Target, a dinitrogenase iron-molybdenum cofactor biosynthesis domain-containing protein from Alphaproteobacteria: MKIVFTLQGDGRDGLVDRRFGRADTFLIYNSETDERQLVANAAVDAAMGAGLKAAENIVALGAVALVTGECGVKALHALHRAGVKVYSTDSATFEDALEELRQGSLREAQPA

Starting design, a 93-residue minibinder: SLRELKRTVFDNIFEMSRDELIRAMQMFERKTGNPKFAKLAEMARKMAEDPIKKRLIIFYFVVLLDAVVDGDAGMDELDAALAAAEAADANNQ

The predicted pose of the binder on its target:
């Protein structure tokens, strides 16, 4: 299963970016293989609609979960309806956020 | 009302088949006059049976419903997304 984490900068430091649409990098985590792939958020430079474009890209990747901090209401709603569970984390690093997810301790954001 | 119809679609959207999604899109096209619903229905009809593509169609439908029913200024981004998706399908021959 593919799970996406939003990371700061080029993602090499493993630092979580709590801003969904403006994060520079996505980490694609495969929960079946433990593989990790860093890809740029192509939507980061969009003047408007960056959250919706980023969300479209998450769905197109086939992700079933997104781990981030803040996610706009429209993007959250569309992601949820398209089968992506959105989790909020306060952890500073990908490794800590992944551990929280494995333990079931992350809050799932709910659409209104 | 359109908001009640939107709510009904959202409540059932996880269980809707591709054909049910198409019929819902056509209904909203008739009630709103917005041709983007007909464009989505055409895209859904042409798509191969691919779970990711169905999820993308649902994503676009949700975004369009929110924009049209609730009056959202972000329609330009949706137009670009639909055009990109249509171009990708044309190349998949």
């Amino acid at each position: 299963m593919k799970i996406v984490f939003t990371l700061q900068g080029d993602g090499r430091d493993g630092l979580v970016d709590r801003r969904f649409g403006r994060a520079d990098t996505f980490l694609i985590y495969n929960s079946e293989t433990d593989e990790r792939q860093l890809v740029a958020n192509a939507a980061v430079d969009a003047a408007m609609g960056a959250g919706l474009k980023a969300a479209e890209n998450i769905v197109a990747l086939g992700a079933v979960a997104l781990v981030t901090g803040e996610c706009g209401v429209k993007a959250l709603h569309a992601l949820h309806r398209a089968g992506v569970k959105v989790y909020s984390t306060d952890s500073a690093t990908f490794e800590d956020a992944l551990e929280e997810l494995r333990q079931g301790s992350l809050r799932e954001a709910q659409p209104a | 009302s359109l908001r009640e119809l939107k709510r009904t679609v959202f409540d059932n959207i996880f269980e809707m088949s591709r054909d049910e999604l198409i019929r819902a899109m056509q209904m909203f096209e008739r009630k709103t006059g917005n041709p983007k619903f007909a464009k989505l229905a055409e895209m859904a009809r042409k798509m191969a049976e691919d779970p990711i593509k169905k999820r993308l169609i649902i994503f676009y439908f949700v975004v369009l419903l929110d924009a049209v029913v609730d009056g959202d200024a972000g329609m330009d981004e949706l137009d670009a997304a639909l055009a990109a998706a249509e171009a990708a399908d044309a190349n998949n021959q």

The site spans two helical stretches of the target, Leu52 to Ala60 and Lys74 to Ala82, and the adjoining loops. The binder meets it mainly with helix 4, flanked by helices 1 and 5. All structures are predicted, and effects on binding are computed from them, not measured. Each mutant of the binder is compared with the reference, the best design so far, which is initially the starting design.

I52N changes a helix 4 isoleucine that rests against target Ala60 and Gly62. The mutant is predicted to bind more weakly. Asn52 only grazes target Gly62, while binder Phe59 gains target Val59 and binder Val62 loses target His77. A polar amide probably covers this small patch less well than a branched hydrocarbon.

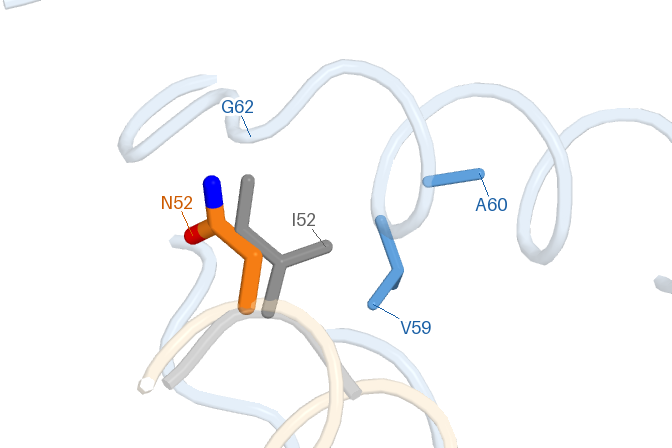
I52N beside target Val59, Ala60 and Gly62, with the old side chain gray, the new one orange and target residues blue. Only one of the repeated predictions is pictured each time, with dashes for its possible hydrogen bonds; only those that persist from model to model count as bonds in the text.

D66E lengthens the helix 4 aspartate that hydrogen-bonds to target His77. Computed binding is about level, and the reference stays. Glu66 keeps the bond, although binder Phe10 and Val62 lose touch with that histidine. Either carboxylate seems able to reach its partner.

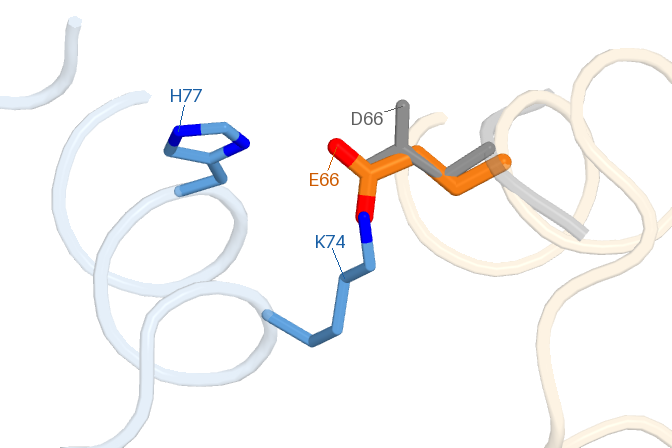
D66E with target Lys74 and His77.

E77A trims a helix 5 glutamate lying against target loop residues Met48 and Gly49. The modelled interface holds roughly steady, and the mutation is not kept. Ala77 merely brushes target Gly49, which suggests that the glutamate's loop contacts contribute little.

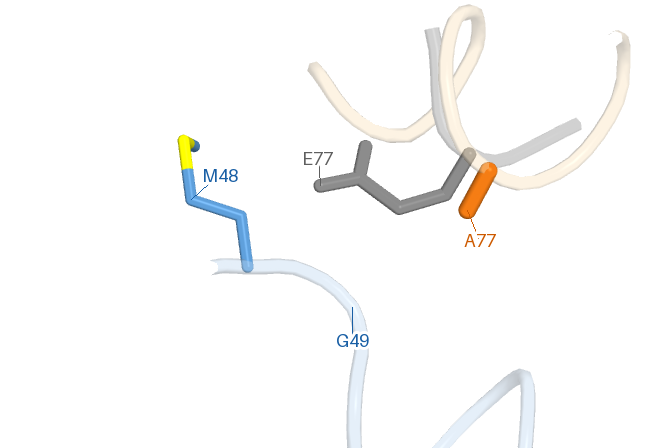
E77A with target Met48 and Gly49.

R55Y replaces the helix 4 arginine that hydrogen-bonds to the target backbone at Ala63, Ala82 and Gly83. Computed binding goes down sharply. Tyr55 makes only glancing contact with target Val59 and Ala82, and binder Ile13 and Val62 lose target Arg81 and His77, respectively. A rigid phenol probably cannot replace a flexible arm whose guanidinium donates hydrogen bonds in several directions.

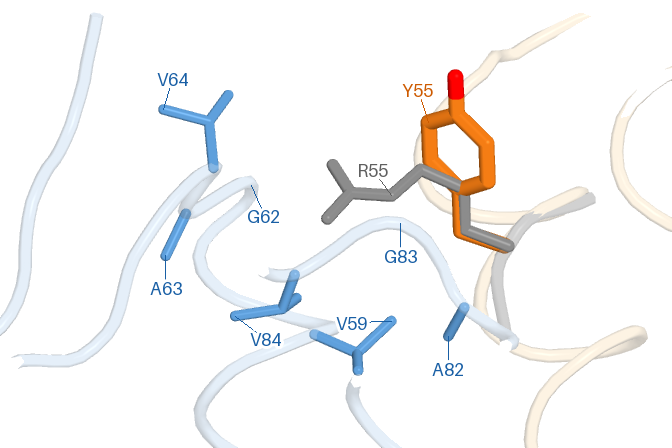
R55Y with target Val59, Gly62 to Val64, and Ala82 to Val84.

I52K puts a positive charge where the binder's isoleucine covers target Ala60 and Gly62. This is computed to be unfavorable. Lys52 sits near target Lys2 and gives up the old packing, though binder Phe59 gains target Val59. Repulsion may add to the cost, but lost nonpolar contact would explain both this mutant and I52N.

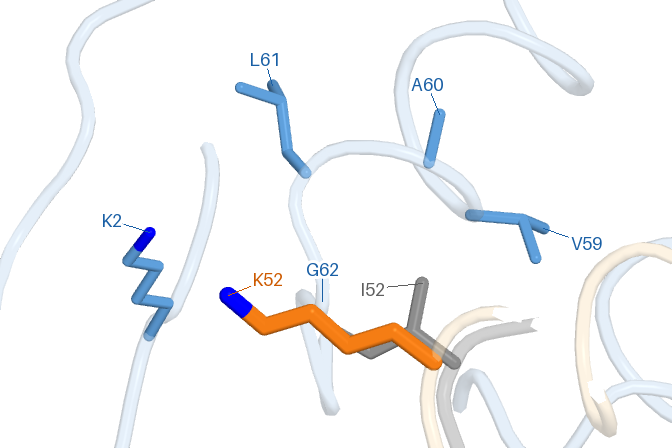
I52K with target Lys2 and Val59 to Gly62.

F59R exchanges the helix 4 ring seated between the target helices, among Leu52, Ala55, Glu56 and Ala78. The modelled interface deteriorates severely. The binder can no longer be placed reliably, so no contacts can be assigned to Arg59. Presumably this largely nonpolar pocket is a poor fit for a long, charged side chain.

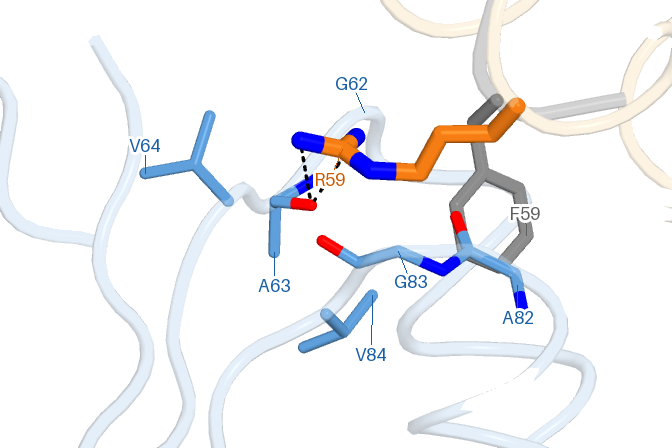
F59R, with the reference binder overlaid on the mutant's pose, beside target Gly62 to Val64 and Ala82 to Val84.

I58T alters a helix 4 residue that only skims target Arg81 and Ala82. Predicted binding hardly moves, and the reference stands. Thr58 is just as loosely engaged with both, so there is probably little packing to lose here.

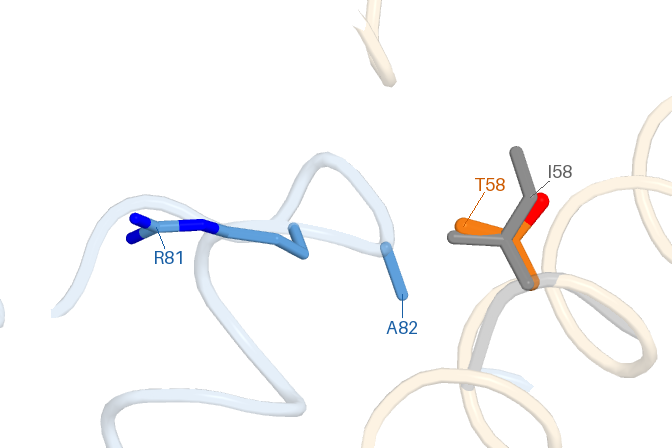
I58T with target Arg81 and Ala82.

R55F substitutes a nonpolar ring for the arginine bonded to the backbone of target Ala63, Ala82 and Gly83. It is predicted to diminish binding greatly. Phe55 scarcely reaches target Val59 and Ala82, and binder Val62 loses target His77. As with tyrosine, the missing hydrogen bonds are the likely cause.

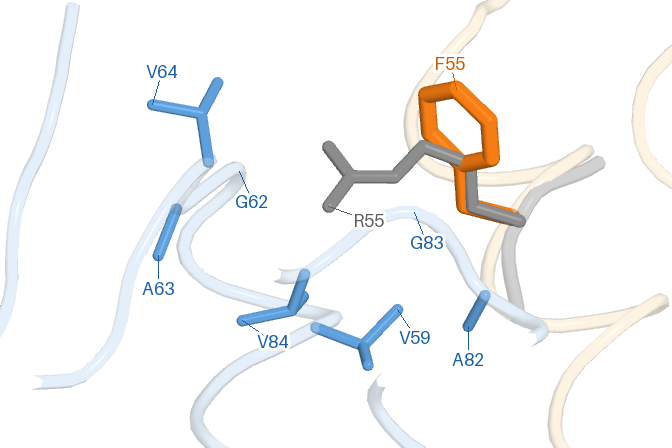
R55F with target Val59, Gly62 to Val64, and Ala82 to Val84.

F59W enlarges the ring nestled among target Leu52, Ala55, Glu56 and Ala78. The mutant is predicted to bind far more weakly. Trp59 keeps those partners and adds target Leu79, and binder Glu77 gains a hydrogen bond to the backbone of target Gly49. However, binder Val62 and Val63 part from target His77 and Leu52, respectively. The bulky indole may keep the rest of helix 4 from settling, so a residue can touch more of the target while the whole fits less well.

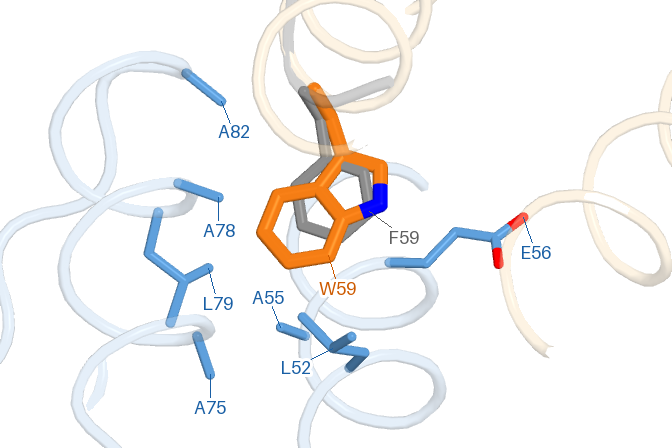
F59W with target Leu52, Ala55, Glu56, Ala75, Ala78, Leu79 and Ala82.

V62T turns a methyl into a hydroxyl on the helix 4 valine contacting target His77, Ala78 and Arg81. The modelled interface improves, and this mutant becomes the reference. Thr62 has the same partners, so the contacts do not explain the gain. Possibly a hydroxyl suits the polar histidine and arginine while the branched shape preserves the fit.

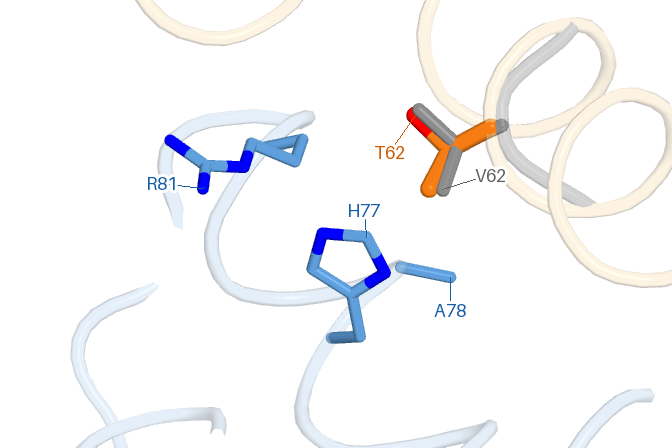
V62T with target His77, Ala78 and Arg81.

E77A is now made alongside V62T, where the binder's glutamate touches target Gly49 and Leu52. The effect is computed to be about neutral, and the glutamate stays. Ala77 still meets target Leu52, and the rest of the longer side chain again appears dispensable.

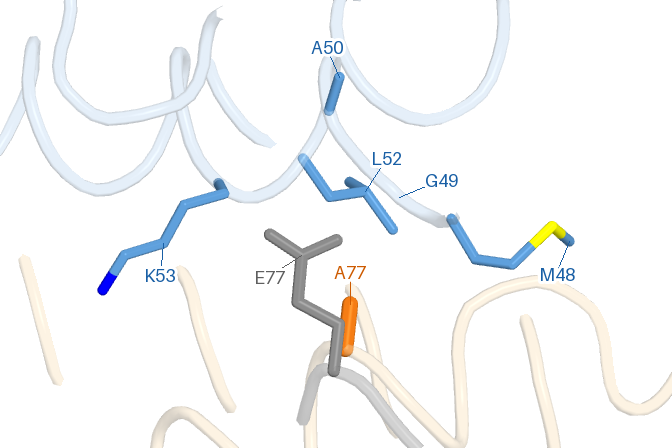
E77A with target Met48, Gly49, Ala50, Leu52 and Lys53.

F10L replaces a helix 1 phenylalanine that, in this reference, leans on target His77 and Arg81 and hydrogen-bonds to that arginine through its own backbone. Computed binding goes up, and F10L joins V62T in the reference. Leu10 leaves the histidine but retains both interactions with the arginine. Binder Asp11 gains a salt bridge to target Arg81, and binder Phe14 reaches target Ala82. The smaller side chain may let helix 1 settle into a position that pairs the charges.

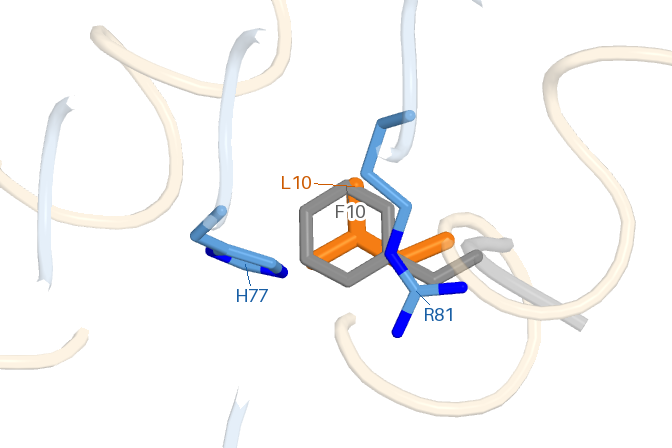
F10L with target His77 and Arg81.

R55A cuts back the binder arginine, currently bonded to the backbone of target Ala63 and Ala82. The modelled interface deteriorates. Ala55 has only faint contact with target Val59 and Ala82. Lost hydrogen bonds plausibly account for all three substitutions here. The rings may cost more because of their bulk, though they are judged against a different reference.

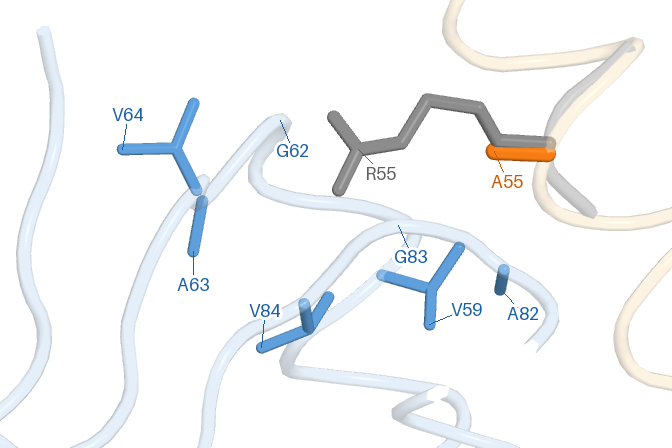
R55A with target Val59, Gly62 to Val64, and Ala82 to Val84.

T62M puts a longer, unbranched side chain where the binder's threonine meets target His77, Ala78 and Arg81. This is computed to be strongly unfavorable. Met62 keeps the latter two but loses the histidine, and binder Asp66 loses its hydrogen bond to it. Binder Ile13 and Ile58 also come away from target Arg81, although binder Phe14 gains it. A space that accepts valine and threonine is probably too tight for methionine, which unsettles its neighbors.

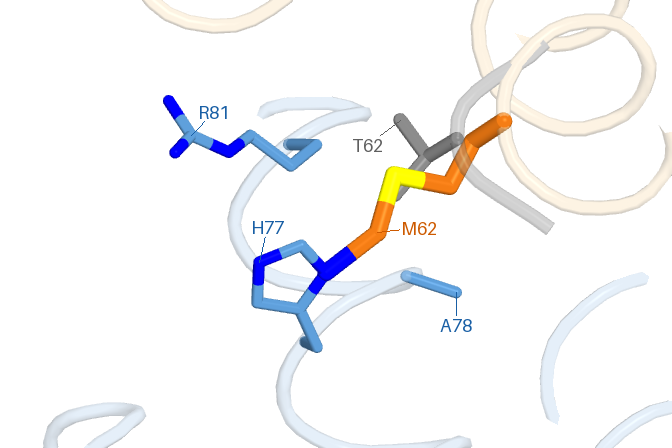
T62M with target His77, Ala78 and Arg81.

A81M extends a helix 5 alanine that just reaches target Glu56. The mutant is predicted to bind more tightly and becomes the reference, retaining F10L and V62T. Binder Met81 lies across target Leu52, Lys53 and Glu56, while binder Glu77 loses a hydrogen bond it had to the backbone of target Gly49. Methionine likely fills vacant space, covering the leucine and the hydrocarbon stems of the two charged residues.

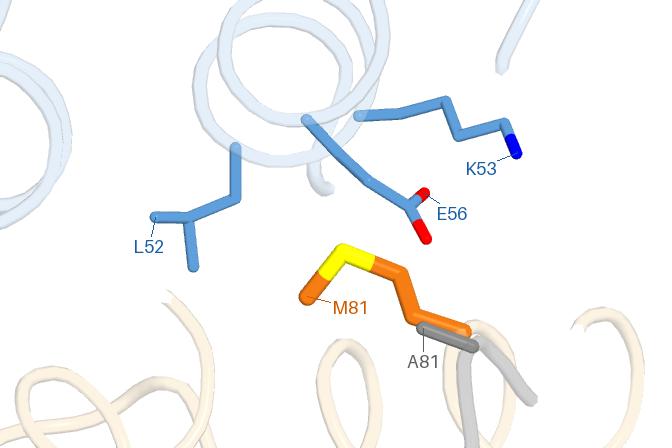
A81M with target Leu52, Lys53 and Glu56.

D76A removes a helix 5 carboxylate that has no consistent partner on the target. Computed binding is essentially unchanged, so the mutation is not carried forward. Ala76 also stays clear of the target. Binder Asp72 gains packing and a salt bridge with target Lys74, without evident benefit.

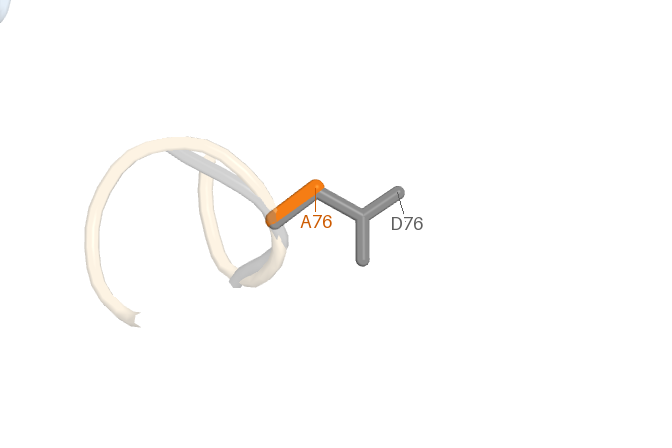
D76A, with no target residue near enough to be drawn.

The best design overall carries F10L, V62T and A81M, has a confidently modelled interface, and is predicted to bind far more tightly than the start: SLRELKRTVLDNIFEMSRDELIRAMQMFERKTGNPKFAKLAEMARKMAEDPIKKRLIIFYFTVLLDAVVDGDAGMDELDAMLAAAEAADANNQ

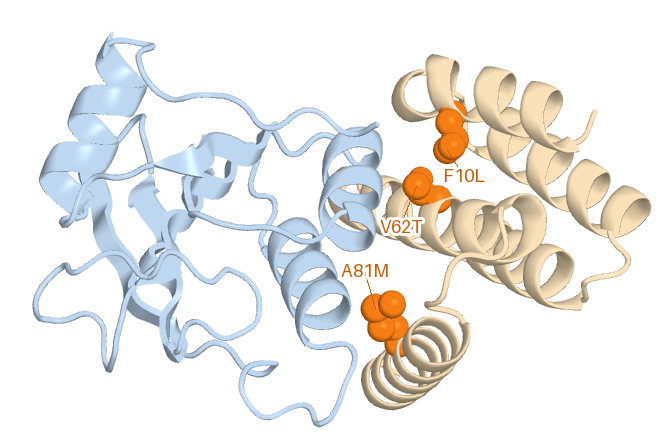
The whole final complex, with the target pale blue, the binder pale orange, and binder Leu10, Thr62 and Met81 as orange spheres.

Against this target, the predictions favor a binder anchored by helix 4. That helix does best with Arg55 to hydrogen-bond to the target backbone, Phe59 to fit between the target helices, nonpolar Ile52 over target Ala60 and Gly62, and compact Thr62 beside target His77 and Arg81. Either acidic residue at binder position 66 can bond to the histidine. On the flanks, the models prefer binder Leu10, accompanied by a salt bridge from binder Asp11 to target Arg81, and the long, flexible binder Met81 across target Leu52, Lys53 and Glu56. Binder positions 58, 76 and 77 tolerate the smaller residues tried.

The predictions argue against polar or positive residues at binder position 52, against giving up the hydrogen bonds at 55, and against charge or a larger ring at 59. Added length is favored at 81, where there appears to be a gap, and is best avoided at 62, where a short side chain already fits.